Designing a nanobody against a Roseburia glycosyl hydrolase-like protein

The target is the glycosyl hydrolase-like 10 domain-containing protein from Roseburia sp. AM59-24XD.

Target sequence: MINKMVQTIYSTVKKQDEKLLFGISPAGNIEYAESLGCDLATWLSEDGYIDYIVPQIYWSDQYRMGRKVTSLYTNRLNKWVNLNKNNTSMYIGLATYRAGTYSSSDLGWRRKNNNLVSQIKKEKAAGCDGFVLFSSSYMYHSRAAKEMKNYRNYIR

Starting nanobody, numbered sequentially: QVQLVESGGGLVQPGGSLRLSCAASGFYDSIDIMAWFRQAPGKEREGVSWLSLDPGSTTYVDSVKDRFTISRHNANNTVYLQMNMLKPEDTAIYYCAAFIVMMKDRIVQLQIYWGQGTQVTVSS

A model of the two together, with the target as the first chain:
């Protein structure tokens, strides 16, 4: 379905220049991404679809699911890593825009200012190839100042 | 704010016609492909028709060929699906999708955006 379009784009990109790297940034909830036509099991197990993937894992490890607070970032990170049978390059998309925000369901961003650092440490320990902050415009936003101070201290 | 808004769905008798519209707004990057998908009850979402916006080529799945026509309004990001000779099996939620292929340096990334869908029901 979407697979044919992705394969066509992949082959077109490679014909233009084999050094180009083609990828996609799907929703971090695998079941939801698949409901929208992303055949992730195929793309992460077979050649000819993507060279890299950037799952949008935009939840903290203090996320309220019903009455329970869960480690949702870690849980979803592990599901993505386990799905990656082809050892496709995997960069974790992180929600810089949530830094300093209040959310009734995602408690980590109001309770802590080390969310990005913790998430980066976990993706690195899980063997991912890196991370992508979404978005760079929020790196200097006053709302995110404490979070980004910890982030900058960590990467120096 | 990136938005895709479908309209034009409804109830129609077999053999009838409907015209769906998809208005795209808030996109800073050029959209490369506008597509129509549909999802019937209990089935997976399937492609129906898509339009490459440059150079403007169109594609249809066999089940709708010669009955459906995808088109665009001139320079705006509005795409239409003219559906003629409708059959009960065309009953579904119809979704608009926008595909954007972005490139910086050696990195090429596909972004896919979806509308909320519009219901089409073909029944007597």
């Amino acid at each position: 379905m979407i697979n044919k379009m992705v394969q066509t784009i992949y082959s077109t990109v490679k014909k233009q220049d084999e050094k180009l790297l083609f990828g996609i940034s799907p929703a971090g909830n695998i079941e939801y991404a698949e409901s929208l036509g992303c055949d992730l099991a195929t793309w992460l197990s077979e050649d000819g679809y993507i060279d890299y993937i950037v799952p949008q894992i935009y939840w903290s490890d203090q996320y309220r699911m019903g009455r329970k607070v869960t480690s949702l970032y870690t849980n979803r990170l592990n599901k993505w890593v386990n799905l990656n049978k082809n050892n496709t390059s995997m960069y974790i998309g992180l929600a810089t825009y949530r830094a300093g925000t209040y959310s009734s369901s995602d408690l980590g961003w109001r309770r802590k200012n080390n969310n990005l650092v913790s998430q980066i440490k976990k993706e690195k320990a899980a063997g991912c190839d890196g991370f992508v902050l979404f978005s760079s415009s929020y790196m200097y936003h006053s709302r995110a100042a404490k979070e980004m101070k910890n982030y900058r201290n960590y990467i120096r | 704010q990136v938005q895709l808004v479908e309209s034009g769905g409804g109830l129609v008798q077999p053999g009838g016609s409907l015209r769906l519209s998809c208005a795209a707004s808030g996109f800073y990057d050029s959209i490369d492909i506008m597509a129509w998908f549909r999802q019937a009850p209990g089935k997976e979402r399937e492609g129906v028709s898509w339009l490459s916006l440059d150079p403007g080529s169109t594609t249809y799945v066999d089940s709708v060929k010669d009955r459906f026509t995808i088109s665009r309004h001139n320079a705006n990001n509005t795409v239409y699906l003219q559906m003629n000779m409708l059959k009960p099996e065309d009953t579904a939620i119809y979704y608009c999708a926008a595909f954007i292929v972005m490139m910086k340096d050696r990195i090429v990334q596909l972004q896919i955006y979806w509308g909320q869908g519009t219901q089409v029901t073909v029944s007597s």

Every structure and effect on binding described here comes from computation rather than experiment.

Problem. In the binder's CDR3 loop, Ile107 rests against target Leu21 and Tyr52, and Gln109 hydrogen-bonds to that tyrosine. What does Ile107Leu/Gln109Asp do?

Solution. The design scores below the start, which remains our reference, the best design so far. Leu107 keeps both contacts, but Asp109 only grazes the target, probably because it is too short to preserve the hydrogen bond.

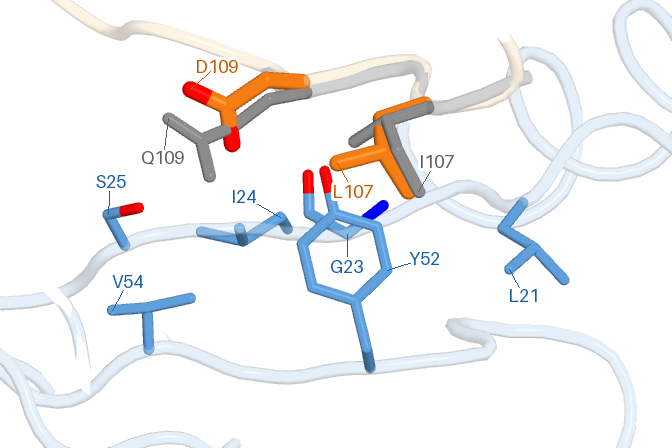
Ile107Leu/Gln109Asp, with old side chains gray, new ones orange, and target residues, including Leu21 and Tyr52, blue. Here and below, any dashes link polar atoms that lie close in one sampled model; some don't hold up in repeat predictions, and the text doesn't count them.

Problem. Binder Val108 touches target Val13, Leu20 and Phe22, while its backbone hydrogen-bonds to target Leu21, Gly23 and Tyr52. Suppose a carbon shifts between neighbours, as in Ile107Val/Val108Ile. How does that fare?

Solution. The modelled interface deteriorates. Ile108 retains its contacts, but Val107 loses target Leu21 and binder Met103 loses target Leu20. Reduced packing may be responsible.

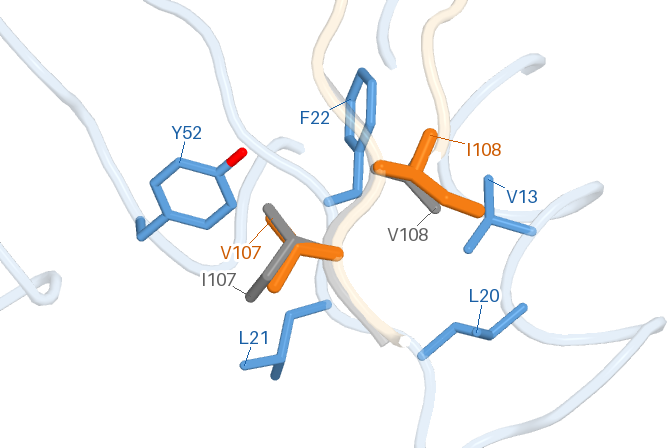
Ile107Val/Val108Ile beside target Val13, Leu20, Leu21, Phe22 and Tyr52.

Problem. Further along CDR3, Leu110 contacts target Ile9, Phe22 and Ile24, and Ile112 contacts target Ile2 and Ile24. What follows from the all-hydrophobic Ile107Leu/Leu110Ile/Ile112Phe?

Solution. A predicted loss. Leu107 keeps its partners, Ile110 loses target Ile9, and Phe112 trades target Ile24 for Cys38. Binder Met103 again leaves target Leu20. Shape seems to matter as well as hydrophobicity, though no single substitution can be blamed.

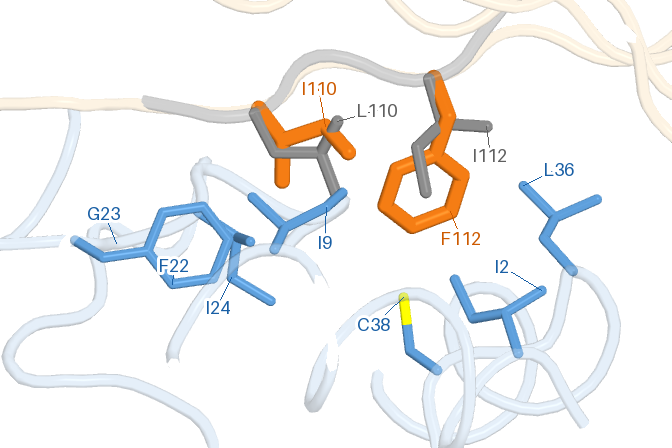
Leu110Ile/Ile112Phe among target Ile2, Ile9, Phe22, Ile24 and Cys38.

Problem. Arg106 in CDR3 makes a backbone hydrogen bond with target Leu21, as Val108 does. What should we expect of Arg106Ser/Val108Ile?

Solution. It ranks far lower. The backbone bonds and the packing at binder position 108 all survive, so the contacts do not explain the drop.

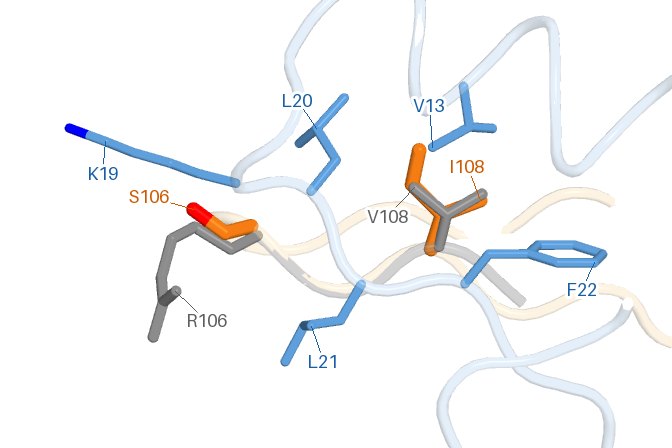
Arg106Ser/Val108Ile near target Val13 and Lys19 through Phe22.

Problem. In CDR3, Phe99 lies against target Met5, Asp105 skims target Leu20, and Leu110 occupies its hydrophobic patch. How does Phe99Pro/Asp105Leu/Leu110Asp compare?

Solution. It scores far below the reference, and the binder cannot be placed reliably. Burying a charge at 110 is a plausible cause, but proline at 99 could also distort the loop's base.

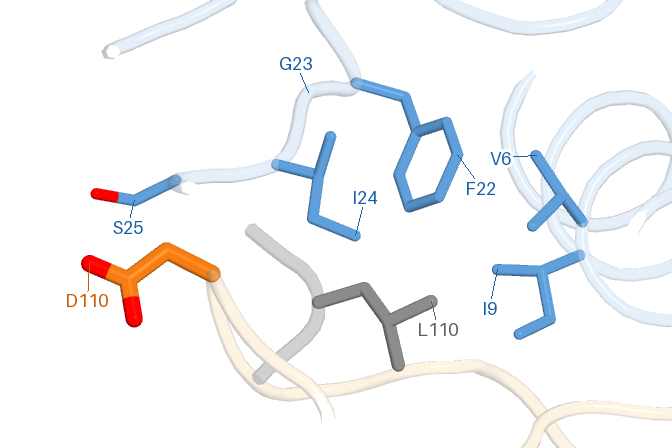
Leu110Asp laid onto the reference pose, near target Ile9, Phe22 and Ile24.

Problem. Also in CDR3, Val101 touches Ile9 on a target helix, and Met103 touches Leu20 in a target loop. What happens with Val101Leu/Met103Arg?

Solution. The modelled interface improves, and both substitutions enter the reference. Each residue keeps its partner, and binder framework Arg45 gains contact with target Leu36. Leucine may fill the space better, while arginine's long hydrocarbon stem can pack much as methionine does. Their separate contributions are unknown.

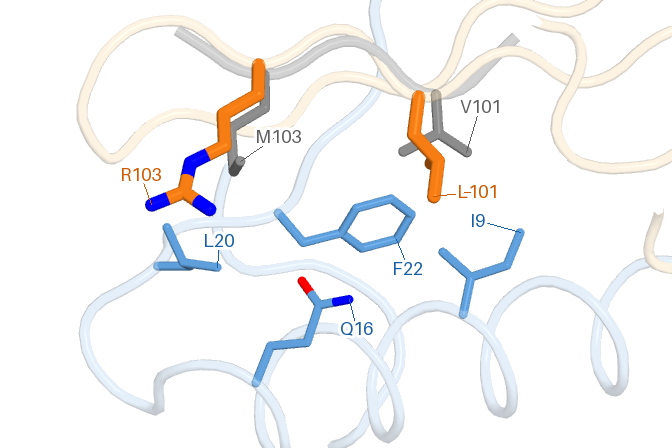
Val101Leu/Met103Arg with target Ile9, Gln16, Leu20 and Phe22.

Problem. Binder Phe99 now contacts target Ile2 and Met5, and Leu110 still meets target Ile9, Phe22 and Ile24. Where does Phe99Trp/Leu110Met rank?

Solution. Lower than the reference. Trp99 adds target Ile9, Met110 exchanges that residue for target Trp43, and binder Arg45 loses target Leu36. The new contacts may come at the price of a poorer fit.

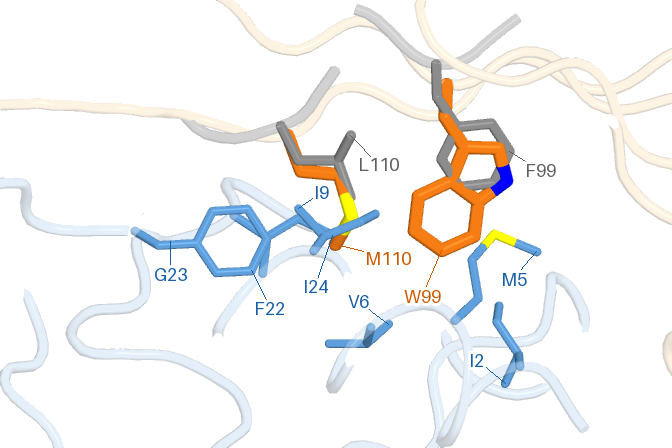
Phe99Trp/Leu110Met amid target Ile2, Met5, Ile9, Phe22 and Ile24.

Problem. Trp50 in CDR2 covers target Met1 and Met5, the latter shared with binder Phe99, while Gln109 touches target Ile24 and bonds to target Tyr52. What is the effect of Trp50Tyr/Phe99Trp/Gln109Ser?

Solution. It is predicted to diminish binding. Tyr50 keeps both methionines, and Trp99 shifts to target Met5, Val6 and Ile9. Ser109 loses the hydrogen bond and most of its contact, a possible cause that echoes Asp109.

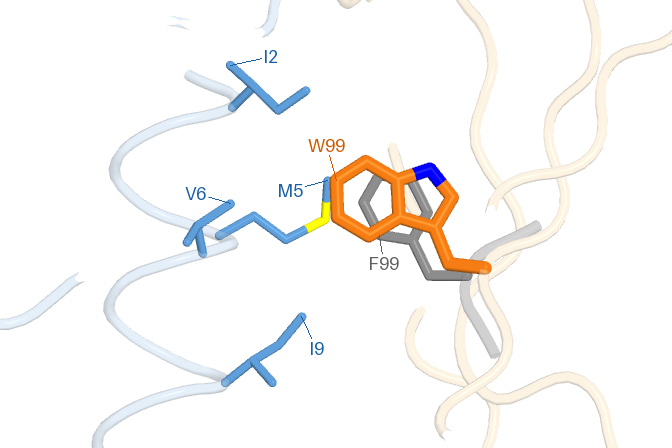
Phe99Trp against target Ile2, Met5, Val6 and Ile9.

Problem. With binder Trp50 on those two methionines and Arg103 on target Leu20, what comes of Trp50Val/Arg103Leu?

Solution. The design scores below the reference. Val50 reaches only target Met5, and Leu103 scarcely meets target Leu20. Both replacements are hydrophobic, but they may lack the necessary reach.

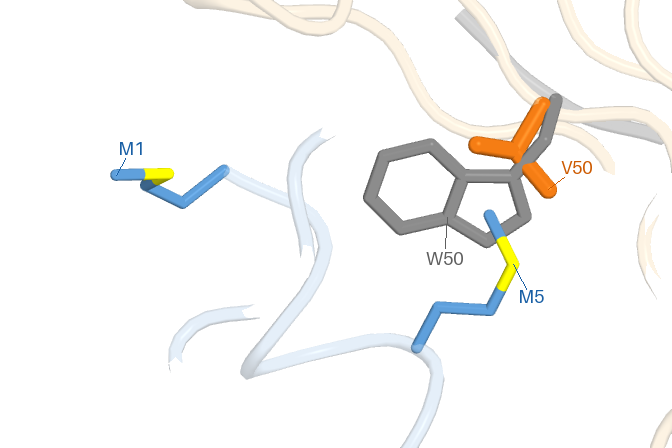
Trp50Val beside target Met1 and Met5.

Problem. Binder Leu101 and Leu110 both press on target Ile9, while Ile112 now only brushes target Ile2 and Ile24. How do the smaller side chains of Leu101Ala/Leu110Thr/Ile112Val perform?

Solution. The predicted loss is large, and no dependable binding geometry emerges. Trimming all three probably removes too much hydrophobic surface.

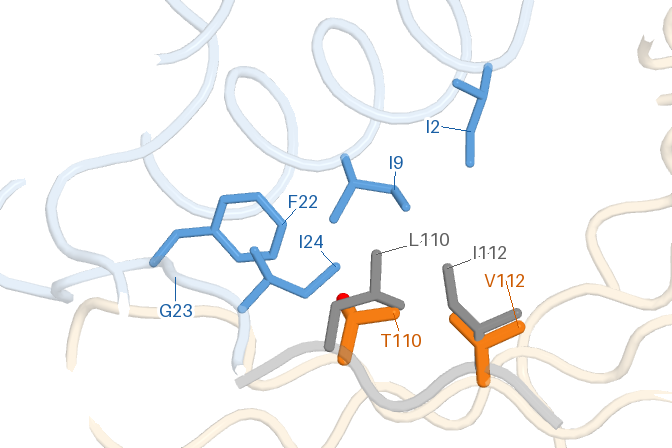
Leu110Thr/Ile112Val superimposed on the reference pose, by target Ile2, Ile9, Phe22 and Ile24.

Problem. Take the same three residues, with the same contacts. What about Leu101Val/Leu110Asp/Ile112Tyr?

Solution. The modelled interface deteriorates sharply, leaving the binder's placement uncertain. Val101 was compatible with the starting pose, so suspicion falls on the charge at 110, perhaps compounded by tyrosine's bulk.

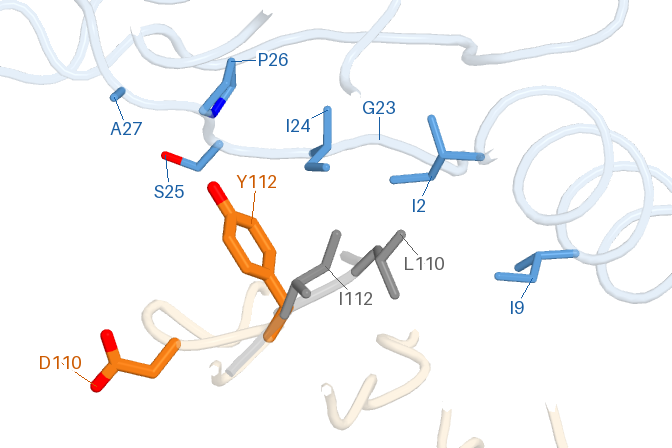
Leu110Asp/Ile112Tyr overlaid on the reference pose, near target Ile2, Ile9 and Gly23 through Ala27.

Problem. Neither Asp32 in CDR1 nor Gln111 in CDR3 makes lasting contact with the target. What does Asp32Ala/Gln111His do?

Solution. It is predicted to boost binding and becomes the reference. Ala32 settles against target Ile9, while His111 finds no steady partner. Binder Phe99 also gains target Ile9 as Leu110 lets go of it; binder Trp50 gains target Lys4, and Arg45 loses target Leu36. Removing a charge beside a hydrophobic helix face is a reasonable explanation, although His111 may contribute.

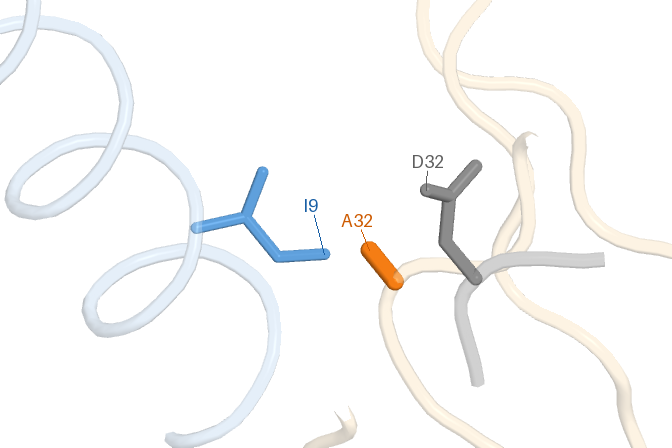
Asp32Ala next to target Ile9.

Problem. Ser52 in CDR2 grazes target Thr8, while binder Ile107 and Gln109 engage target Tyr52 by packing and hydrogen bonding, respectively. How does Ser52Glu/Ile107Phe/Gln109Ile fare?

Solution. It ranks about level, so the reference stays. Glu52 and Phe107 contact the target much as their predecessors do. Ile109 replaces the hydrogen bond with packing against target Ile24, Ser25, Tyr52 and Val54, and binder Leu110 gains a backbone bond to target Ser25. These gains may offset the missing bond, which the short polar replacements at 109 apparently cannot do.

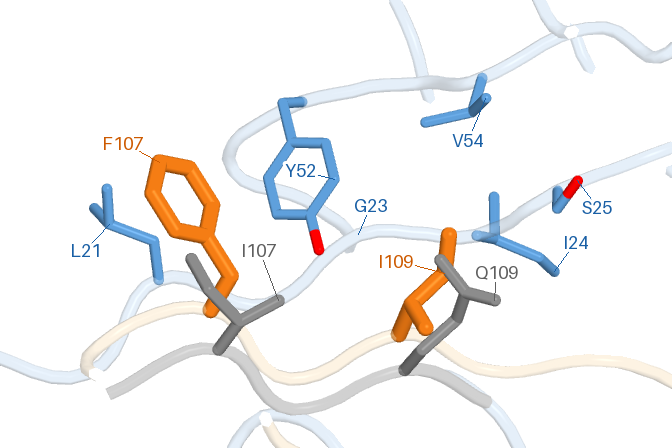
Ile107Phe/Gln109Ile with target Leu21, Ile24, Ser25, Tyr52 and Val54.

Problem. Binder Ser52 still skims target Thr8, Thr58 in CDR2 has no steady contact, and Val108 sits among target Val13, Leu20 and Phe22. What follows from Ser52Glu/Thr58Pro/Val108Met?

Solution. A predicted gain, and all three join the reference. Glu52 now packs against target Thr8, Pro58 has no steady partner, and Met108 preserves valine's contacts and backbone bonds. Binder Ile33 gains target Thr8, Leu101 gains target Phe22, and Arg45 forms a backbone bond with target Met1, although Arg103 leaves target Leu20. Flexible methionine may fit better than branched valine or isoleucine, but no design isolates its effect.

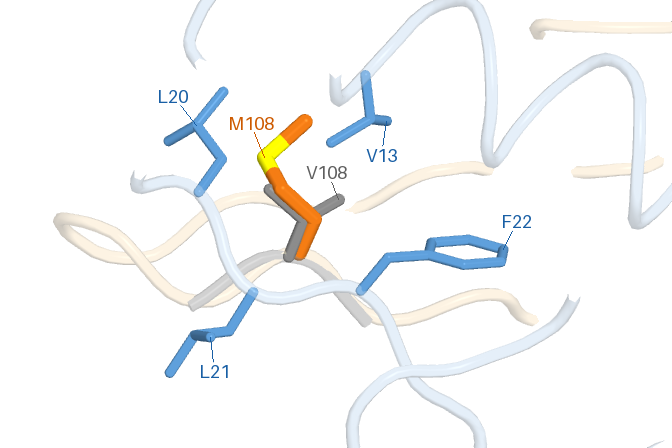
Val108Met among target Val13, Leu20, Leu21 and Phe22.

Problem. Binder Ala32 and Glu52 now touch target Ile9 and Thr8, respectively. Where does Ala32Tyr/Glu52Gln land?

Solution. It scores below the reference. Tyr32 keeps target Ile9, but binder Gln52 and Ile33 lose target Thr8, Phe99 loses target Ile9, and Arg45 loses its backbone bond. Binder Trp50 and Leu110 regain target Met1 and Ile9. Tyrosine's bulk may shift the binder against the helix, or glutamate's charge may matter.

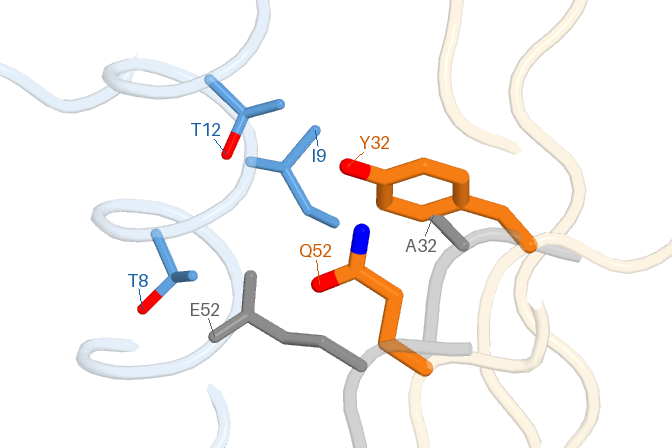
Ala32Tyr/Glu52Gln facing target Thr8, Ile9 and Thr12.

Problem. Binder Leu101 contacts target Ile9 and Phe22, Leu110 contacts target Phe22 and Ile24, and Ile112 contacts target Ile2. What happens with Leu101Met/Leu110Glu/Ile112Asn?

Solution. It ranks far lower and yields no trustworthy model of the complex. Glutamate and asparagine would probably have to shed water against nonpolar side chains that offer no hydrogen bonds in return.

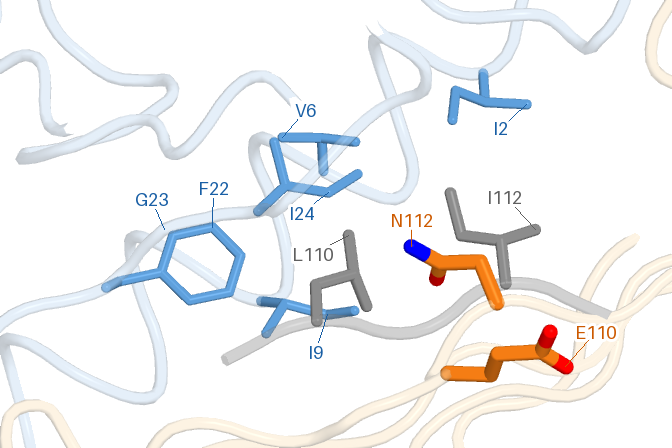
Leu110Glu/Ile112Asn placed on the reference pose, near target Ile2, Ile9, Phe22 and Ile24.

The best design overall carries Asp32Ala/Ser52Glu/Thr58Pro/Val101Leu/Met103Arg/Val108Met/Gln111His. It ranks far higher than the start, and its interface is predicted with confidence.

Final sequence: QVQLVESGGGLVQPGGSLRLSCAASGFYDSIAIMAWFRQAPGKEREGVSWLELDPGSPTYVDSVKDRFTISRHNANNTVYLQMNMLKPEDTAIYYCAAFILMRKDRIMQLHIYWGQGTQVTVSS

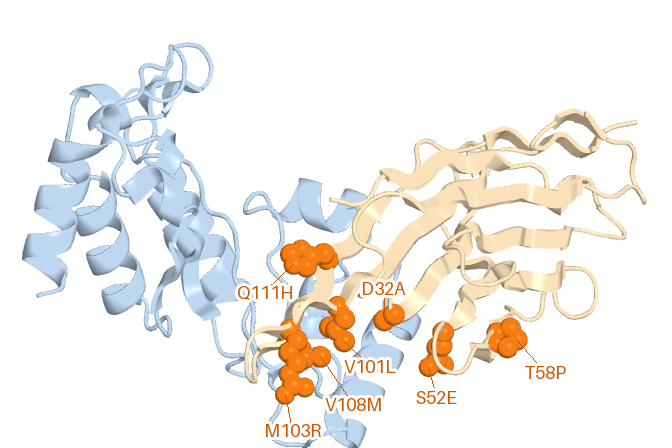
The final complex, with the target pale blue, the binder pale orange, and side chains that differ from the start as orange spheres.

What does this target want from a binder? The predictions favor a CDR3 whose backbone at 106, 108 and 110 pairs with the target strand at Leu21 and Gly23. Its side chains should match the hydrophobic surface alongside: isoleucine at 107, methionine at 108 and especially leucine at 110. Position 109 appears to need either glutamine's hydrogen bond to target Tyr52 or substantial packing in its place.

Along the target's first helix, they favor aromatics at binder positions 37, 50, 99 and 114, aliphatic residues at 33, 101 and 112, and a small uncharged residue at 32. Glu52 and Arg103 accompany predicted gains, though only in combination with other substitutions.

The predictions argue against short polar residues at 109, isoleucine at 108, tryptophan at 99 and smaller residues at 50, with the caution that none is tested alone. Above all, they favor keeping position 110 hydrophobic: every design with a polar or charged residue there shows a large predicted loss.